The target was small ribosomal subunit protein uS8, from bacteria: MDTIADFLTAIRNGYLAKRETITVNVSKTRLEIVKILKEAGFVSDFTVIEEKPVSKLTVTLRYFEKDLPAIAGIKRVSKPSVRIHKAYNEIPLTLSGAGLTIVSTSKGLMAGKQASKNHLGGEIICQVW

The starting design was a 63-residue minibinder: MSIRQLERALRKEKKYLRRLQRALKRLEAEPKKDKVPLRVAKKQIKMSKGMIAVYEEEIRRLQ

Computed backbone of the complex, before any changes:
Amino acid sequence: MDTIADFLTAIRNGYLAKRETITVNVSKTRLEIVKILKEAGFVSDFTVIEEKPVSKLTVTLRYFEKDLPAIAGIKRVSKPSVRIHKAYNEIPLTLSGAGLTIVSTSKGLMAGKQASKNHLGGEIICQVW
Amino acid sequence: MSIRQLERALRKEKKYLRRLQRALKRLEAEPKKDKVPLRVAKKQIKMSKGMIAVYEEEIRRLQ
């Protein structure tokens, strides 16, 4: 089971269907990912909705004009079957540093540029552009 | 990726870039309090141009 891939797929499918929002079960990792996406401008906002048995995470997708997604692509890099770990100076920066790489470090999930600056290596989770 | 897959990705990215450039022009023509959409559009244009260059280089290498 790859809950990160499921989350990224939900985002991708939301954009393809031109939805204003998507809603998934909340998790710590999904919250950390969506915070990074919001800070980078790829999504507009997010909200946690308290529910039983599992709270929900609603993500407001960002579009330019009516229907032009702010995300051109999302790629899952590390998978349960093939984990990809990199040292801080080996972190691939998407598109010659133009995109966003999300890295799971000992200090949590962060942008690859931030991880590199802080001399933190980790697992390469996904790339967004 | 195969050459065919790369060519499809390249066409898709070029179409996306053209739409982004039109969106940027509209954002610049209609100044708003919130500058985040303008900044994100500029960032996305840079990323899209970078991705096009990557696809073009890879196609060249496989030919």
């Amino acid at each position: 089971m790859d809950t990160i891939a499921d989350f990224l797929t939900a985002i991708r499918n939301g954009y393809l269907a031109k939805r204003e929002t998507i809603t998934v079960n909340v998790s710590k990792t999904r919250l950390e990912i969506v915070k990074i996406l919001k800070e980078a401008g790829f999504v507009s906002d997010f909200t946690v909705i308290e529910e039983k048995p599992v709270s929900k995470l609603t993500v407001t997708l960002r579009y330019f004009e009516k229907d032009l997604p702010a995300i051109a692509g999302i790629k899952r890099v590390s998978k349960p079957s093939v984990r990809i770990h990199k040292a801080y100076n080996e972190i691939p920066l998407t598109l010659s540093g133009a995109g966003l790489t999300i890295v799971s470090t000992s200090k949590g999930l962060m942008a690859g540029k931030q991880a590199s600056k802080n001399h933190l290596g980790g697992e390469i989770i996904c790339q967004v552009w | 990726m195969s050459i065919r897959q790369l060519e499809r990705a390249l066409r898709k990215e070029k179409k996306y870039l053209r739409r982004l450039q039109r969106a940027l022009k509209r954002l610049e023509a209609e100044p708003k309090k919130d500058k985040v959409p303008l900044r994100v559009a500029k960032k996305q244009i840079k990323m899209s141009k970078g991705m096009i260059a990557v696809y073009e280089e890879e196609i060249r290498r496989l030919q």

The site centred on a target loop that includes F64, E65, D67, L68, P69 and A70, flanked by strand residues A72 and W129 and by a second loop running from L95 to A98. Helix 1 of the binder laid Y16 and L20 against target L68 and paired R19 and R26 with the loop's acidic residues. Helix 2 ran from target F64, met by binder V40 and A41, to target L95 and W129, met by binder M51. All structures and binding effects described here were computed, not measured. Each candidate carried mutations in the binder and was compared with the incumbent, the best design up to that point.

The first candidate combined R19E with Q44M and ranked far lower than the starting design. R19, on helix 1, had formed a salt bridge with target D67 and rested on L68. Q44, on helix 2, had touched target F42 and A70 and hydrogen-bonded to the A70 backbone. Glutamate would bring a negative charge to an acidic loop, and methionine cannot reproduce the amide's hydrogen bond. The variant could not be placed reliably on the target, so both explanations are inferences.

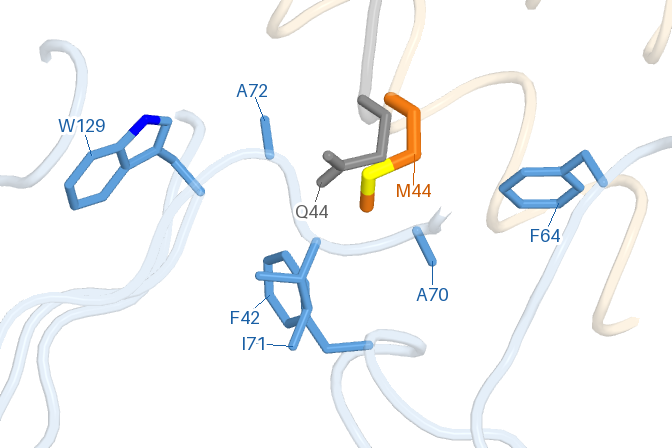
Q44M near target F42, F64 and A70, with the old side chain in gray, the new one in orange and target residues in blue. Throughout, dashed lines are the polar contacts of just the one model drawn; the discussion ignores those that don't recur across predictions.

V36F with Q44N was expected to hurt badly. V36, on helix 2, had only grazed target R62, and phenylalanine added considerable bulk there. Asparagine kept the amide of Q44 on a shorter arm, perhaps out of reach of the target A70 backbone. With no trustworthy model of the complex, the two effects could not be separated.

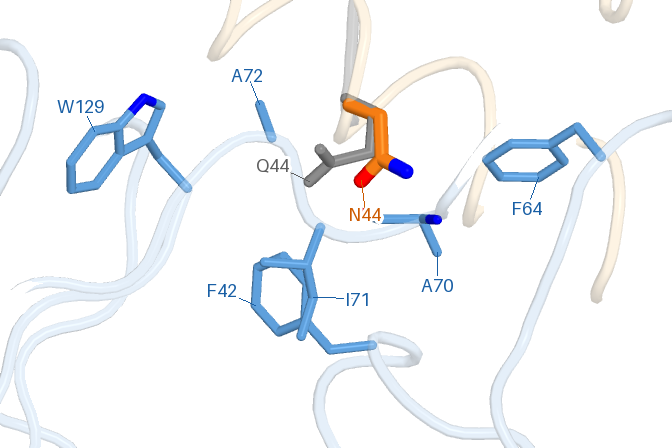
Q44N near target F42, F64 and A70, with the variant laid onto the earlier design's pose.

The pair Y16M and V40M was predicted to be strongly deleterious. Y16 had covered target L68 and A72 while hydrogen-bonding to the P69 backbone, and methionine offers neither its ring nor its hydroxyl. V40 had fitted against target G41, R62 and F64, where a longer side chain may lack room. The variant's binding geometry remained uncertain.

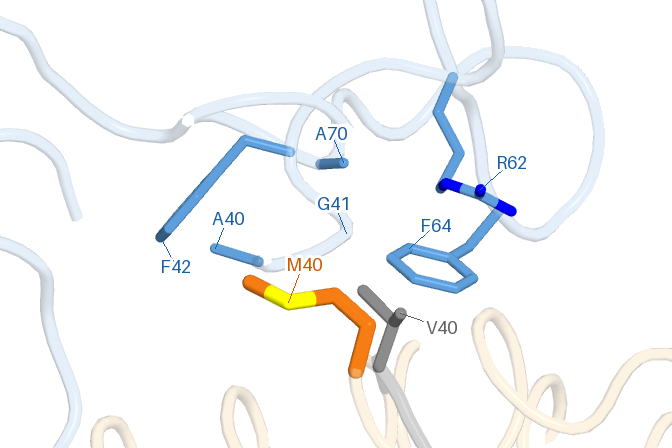
V40M beside target G41, R62 and F64.

E13N and A23G, both on helix 1, were expected to reduce affinity. E13 had brushed target A72 and W129, whereas N13 made no consistent contact. A23 had rested on target E65, and G23 made a backbone hydrogen bond to it instead. Binder Q44 also lost touch with target F42. Glycine removes a packing methyl group and tends to destabilize helices, costs that may have outweighed the new bond.

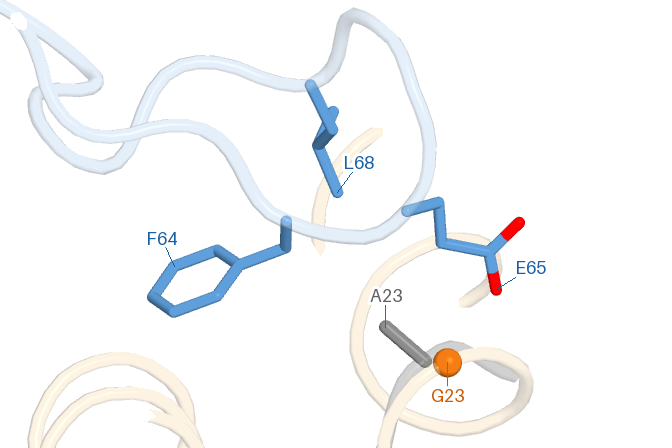
A23G near target F64, E65 and L68.

A candidate carrying Y16M and M51L ranked much lower, and its placement on the target was unreliable. It again gave up the tyrosine's ring and hydrogen bond. On helix 2, M51 had lain against target L95 and W129, a surface that leucine, although hydrophobic, might fit less well with its shorter, branched chain. Two losses involving Y16M suggested that the tyrosine mattered, though neither isolated it.

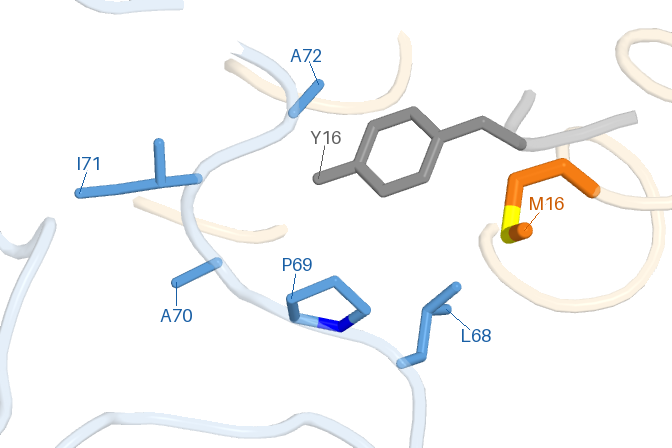
Y16M beside target L68, P69 and A72.

P37L together with Q44A, both on helix 2, was expected to enhance affinity. P37 had scarcely reached target R62 and F64, but L37 packed against both. A44 gave up the glutamine's contacts with target F42 and A70, hydrogen bond included, and settled on F64. Elsewhere, binder Y16 gained packing with target P69, and binder K46 with target A98.

Leucine suits an aromatic neighbour and is more comfortable in a helix than proline, while a small residue at 44 may have let the helix seat better. Neither mutation can take sole credit, but the glutamine's hydrogen bond was evidently dispensable in this combination. This candidate became the incumbent.

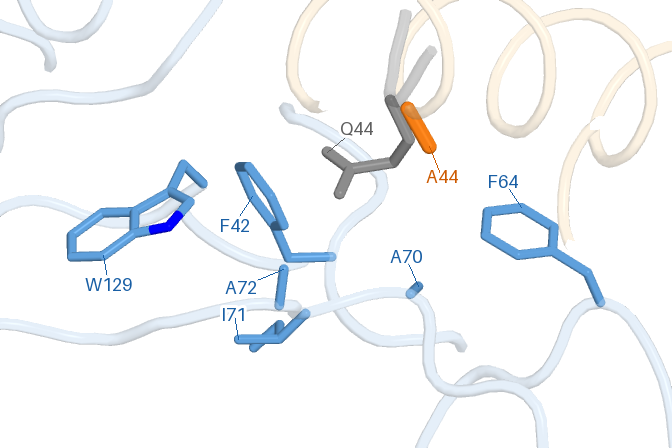
Q44A near target F42, F64 and A70.

E13H with M47F was predicted to be highly deleterious. Position 13 stayed marginal, trading a light touch on target A72 for one on W129. In the incumbent, M47 on helix 2 reached target F42, L95, A98, G99 and W129, yet F47 kept only A98. Binder R19 gained a hydrogen bond to the target D67 backbone, but Y16 lost target P69, L20 lost target L68, and K43 lost its hydrogen bond to the backbone of target A40. Losses on both helices suggest that the rigid ring did not fit and shifted the binder.

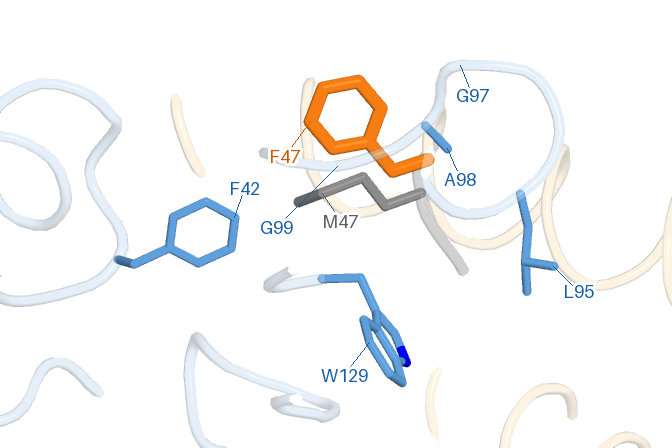
M47F among target F42, L95, A98, G99 and W129.

R19K and A23I together were expected to reduce affinity sharply. The incumbent's R19 formed salt bridges with both target E65 and D67, whereas K19 retained only the packing on L68. I23 extended the alanine's contact with target E65 to F64 and L68, but binder Y16 lost target P69 and binder L37 lost target R62. Lysine preserves the charge without arginine's broad guanidinium group, which probably helps span two carboxylates. The added bulk at 23 may also have disturbed the fit.

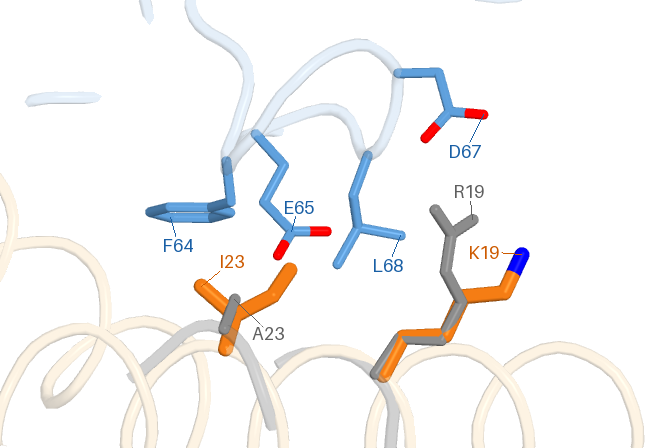
A23I and R19K against target F64, E65, D67 and L68.

The combination of R19I and V40A ranked far below the incumbent. Isoleucine cannot form the arginine's salt bridges with target E65 and D67, and alanine offers less surface than valine to target G41, R62 and F64. Each helix probably lost some grip, although no dependable bound structure emerged to confirm it.

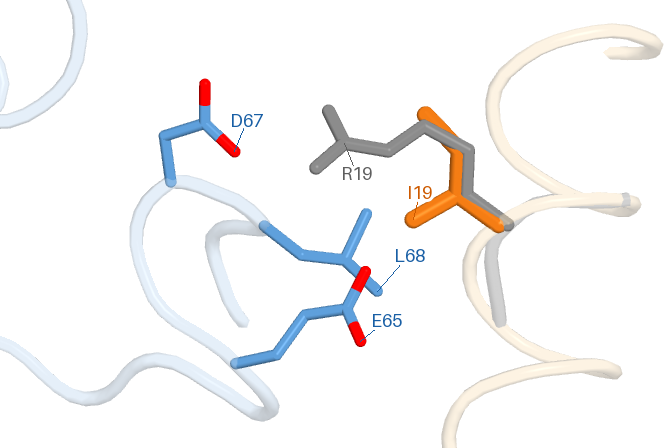
R19I near target E65, D67 and L68, with the variant laid onto the earlier design's pose.

A44L with M51Y was expected to hurt severely. Both enlarged residues on the binding face of helix 2, where A44 had sat against target F64 and M51 against target L95 and W129. Crowding is plausible, and would agree with the poor showing of other side chains larger than alanine at 44, but the variant's contacts could not be established.

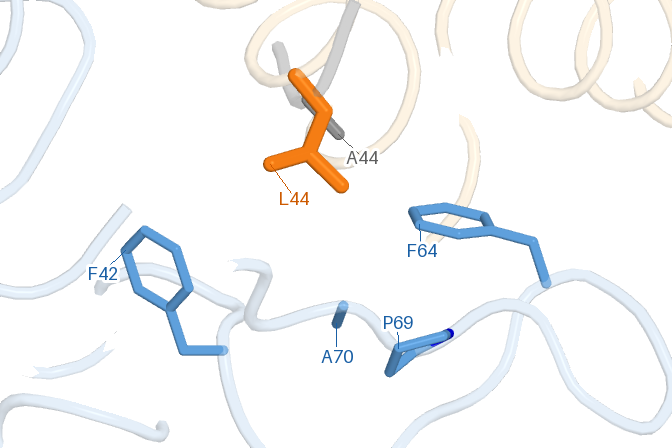
A44L near target F42, F64, P69 and A70.

For V36Q and M51P, the predicted effect was strongly deleterious, and the binder's position was left in doubt. Glutamine replaced a valine that only skimmed target R62. Proline removed the long side chain that had met target L95 and W129, and it also breaks the backbone hydrogen bonding of a helix, making it the likelier cause.

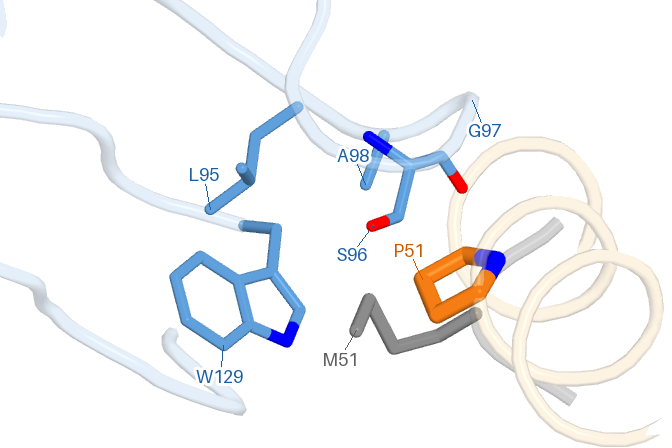
M51P beside target L95 and W129.

M47A paired with G50I was predicted to be beneficial. A47 surrendered the methionine's broad packing and only brushed target L95, A98 and W129. One turn along helix 2, I50 packed on target L95, which G50 had hardly reached. Binder K43 lost its hydrogen bond to the backbone of target A40 and came close to the like-charged target K113.

These contacts alone do not fully explain the gain. Moving hydrophobic bulk from 47 to 50 may have improved the fit around target L95, and replacing glycine may have steadied the helix. Both mutations were carried forward in the new incumbent.

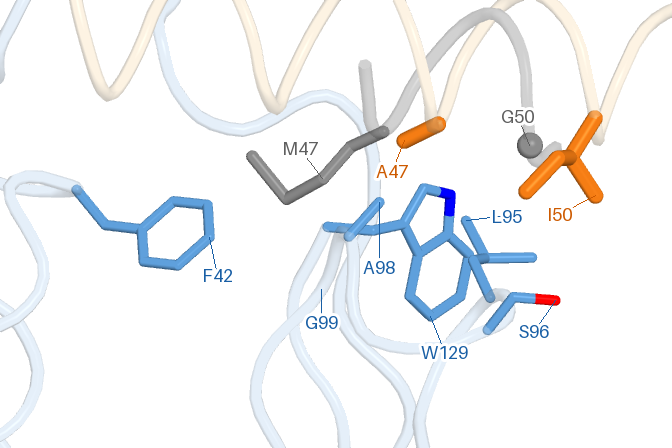
M47A and G50I near target F42, L95, A98 and W129.

A41I with E56K, both on helix 2, was predicted to be neutral, so the incumbent stayed. I41 packed on target F64 just as the alanine had, finding no new partner. Position 56 had no lasting target contact with either charge.

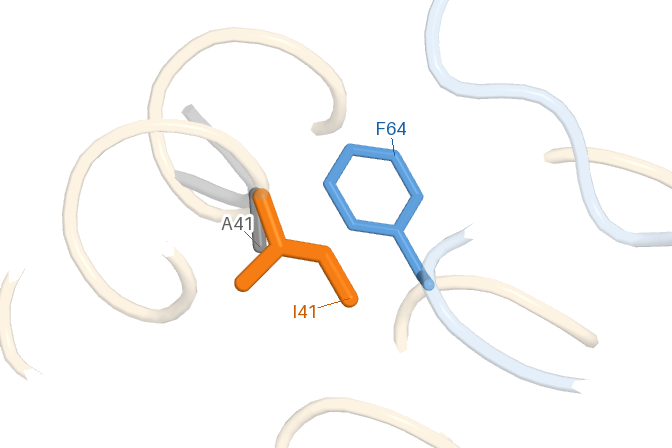
A41I beside target F64.

The candidate with I3L and A41I ranked about level with the incumbent and was not kept. Position 3, on helix 1, stayed clear of the target, and I41 again met only target F64.

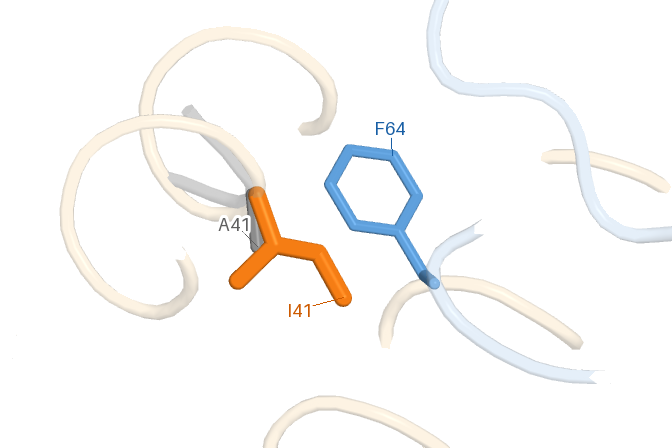
A41I and the neighbouring target residue F64.

R26N combined with A41W was expected to reduce affinity greatly. R26, on helix 1, had formed a salt bridge with target E65, while N26 made no stable contact. W41 touched target E65 as well as F64, and binder R19 lost a hydrogen bond to the target K66 backbone. The missing charge pair is a likely cost, and the large indole may also have crowded the loop.

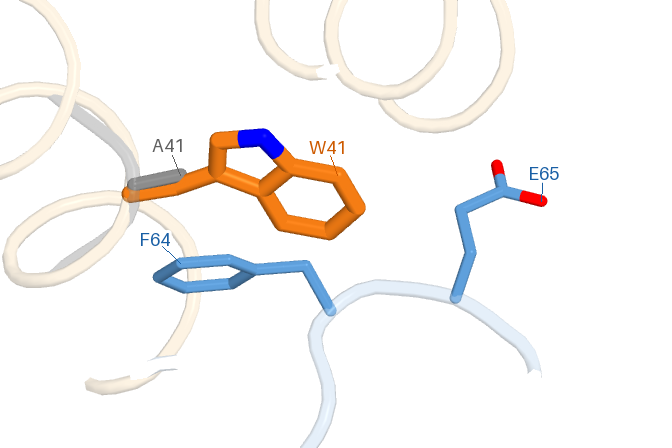
A41W against target F64 and E65.

L38I with A41I was expected neither to help nor to hurt, and the incumbent remained. Neither residue at 38, on helix 2, engaged the target steadily, and I41 kept the same contact with target F64. Isoleucine at 41 thus seemed tolerated but brought no evident benefit.

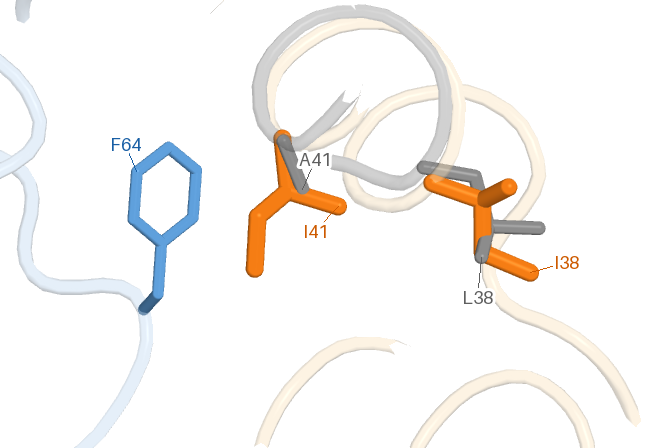
A41I and L38I, shown with target F64.

The best design overall carried P37L, Q44A, M47A and G50I. It ranked far higher than the starting design, and its interface was predicted with confidence: MSIRQLERALRKEKKYLRRLQRALKRLEAEPKKDKVLLRVAKKAIKASKIMIAVYEEEIRRLQ

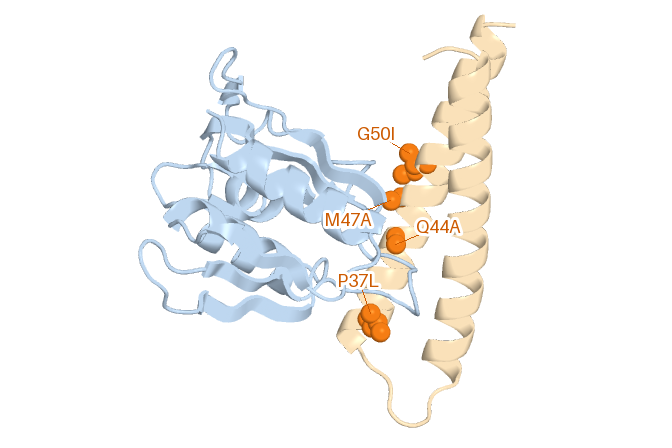
The whole final complex, with the target in pale blue, the binder in pale orange and side chains that differ from the start as orange spheres.

On helix 1, the predictions favored tyrosine at 16, packing on target L68, P69 and A72 and hydrogen-bonding to the P69 backbone, with L20 covering target F64 and L68. They favored arginine at 19 for target E65 and D67, arginine at 26 for target E65, and alanine at 23.

On helix 2, they favored hydrophobic side chains of carefully matched size. Target F64 was best surrounded by leucine at 37, valine at 40, alanine or isoleucine at 41, and alanine at 44. Around target L95 and W129, the preferred arrangement was alanine at 47, isoleucine at 50 and methionine at 51, with K46 resting on target A98.

Because mutations came in pairs, these preferences are best read in combination. The predictions argued against giving up Y16 or either interface arginine, resizing V40, enlarging 44, placing aromatic rings at 41, 47 or 51, and introducing glycine or proline into the contacting helices.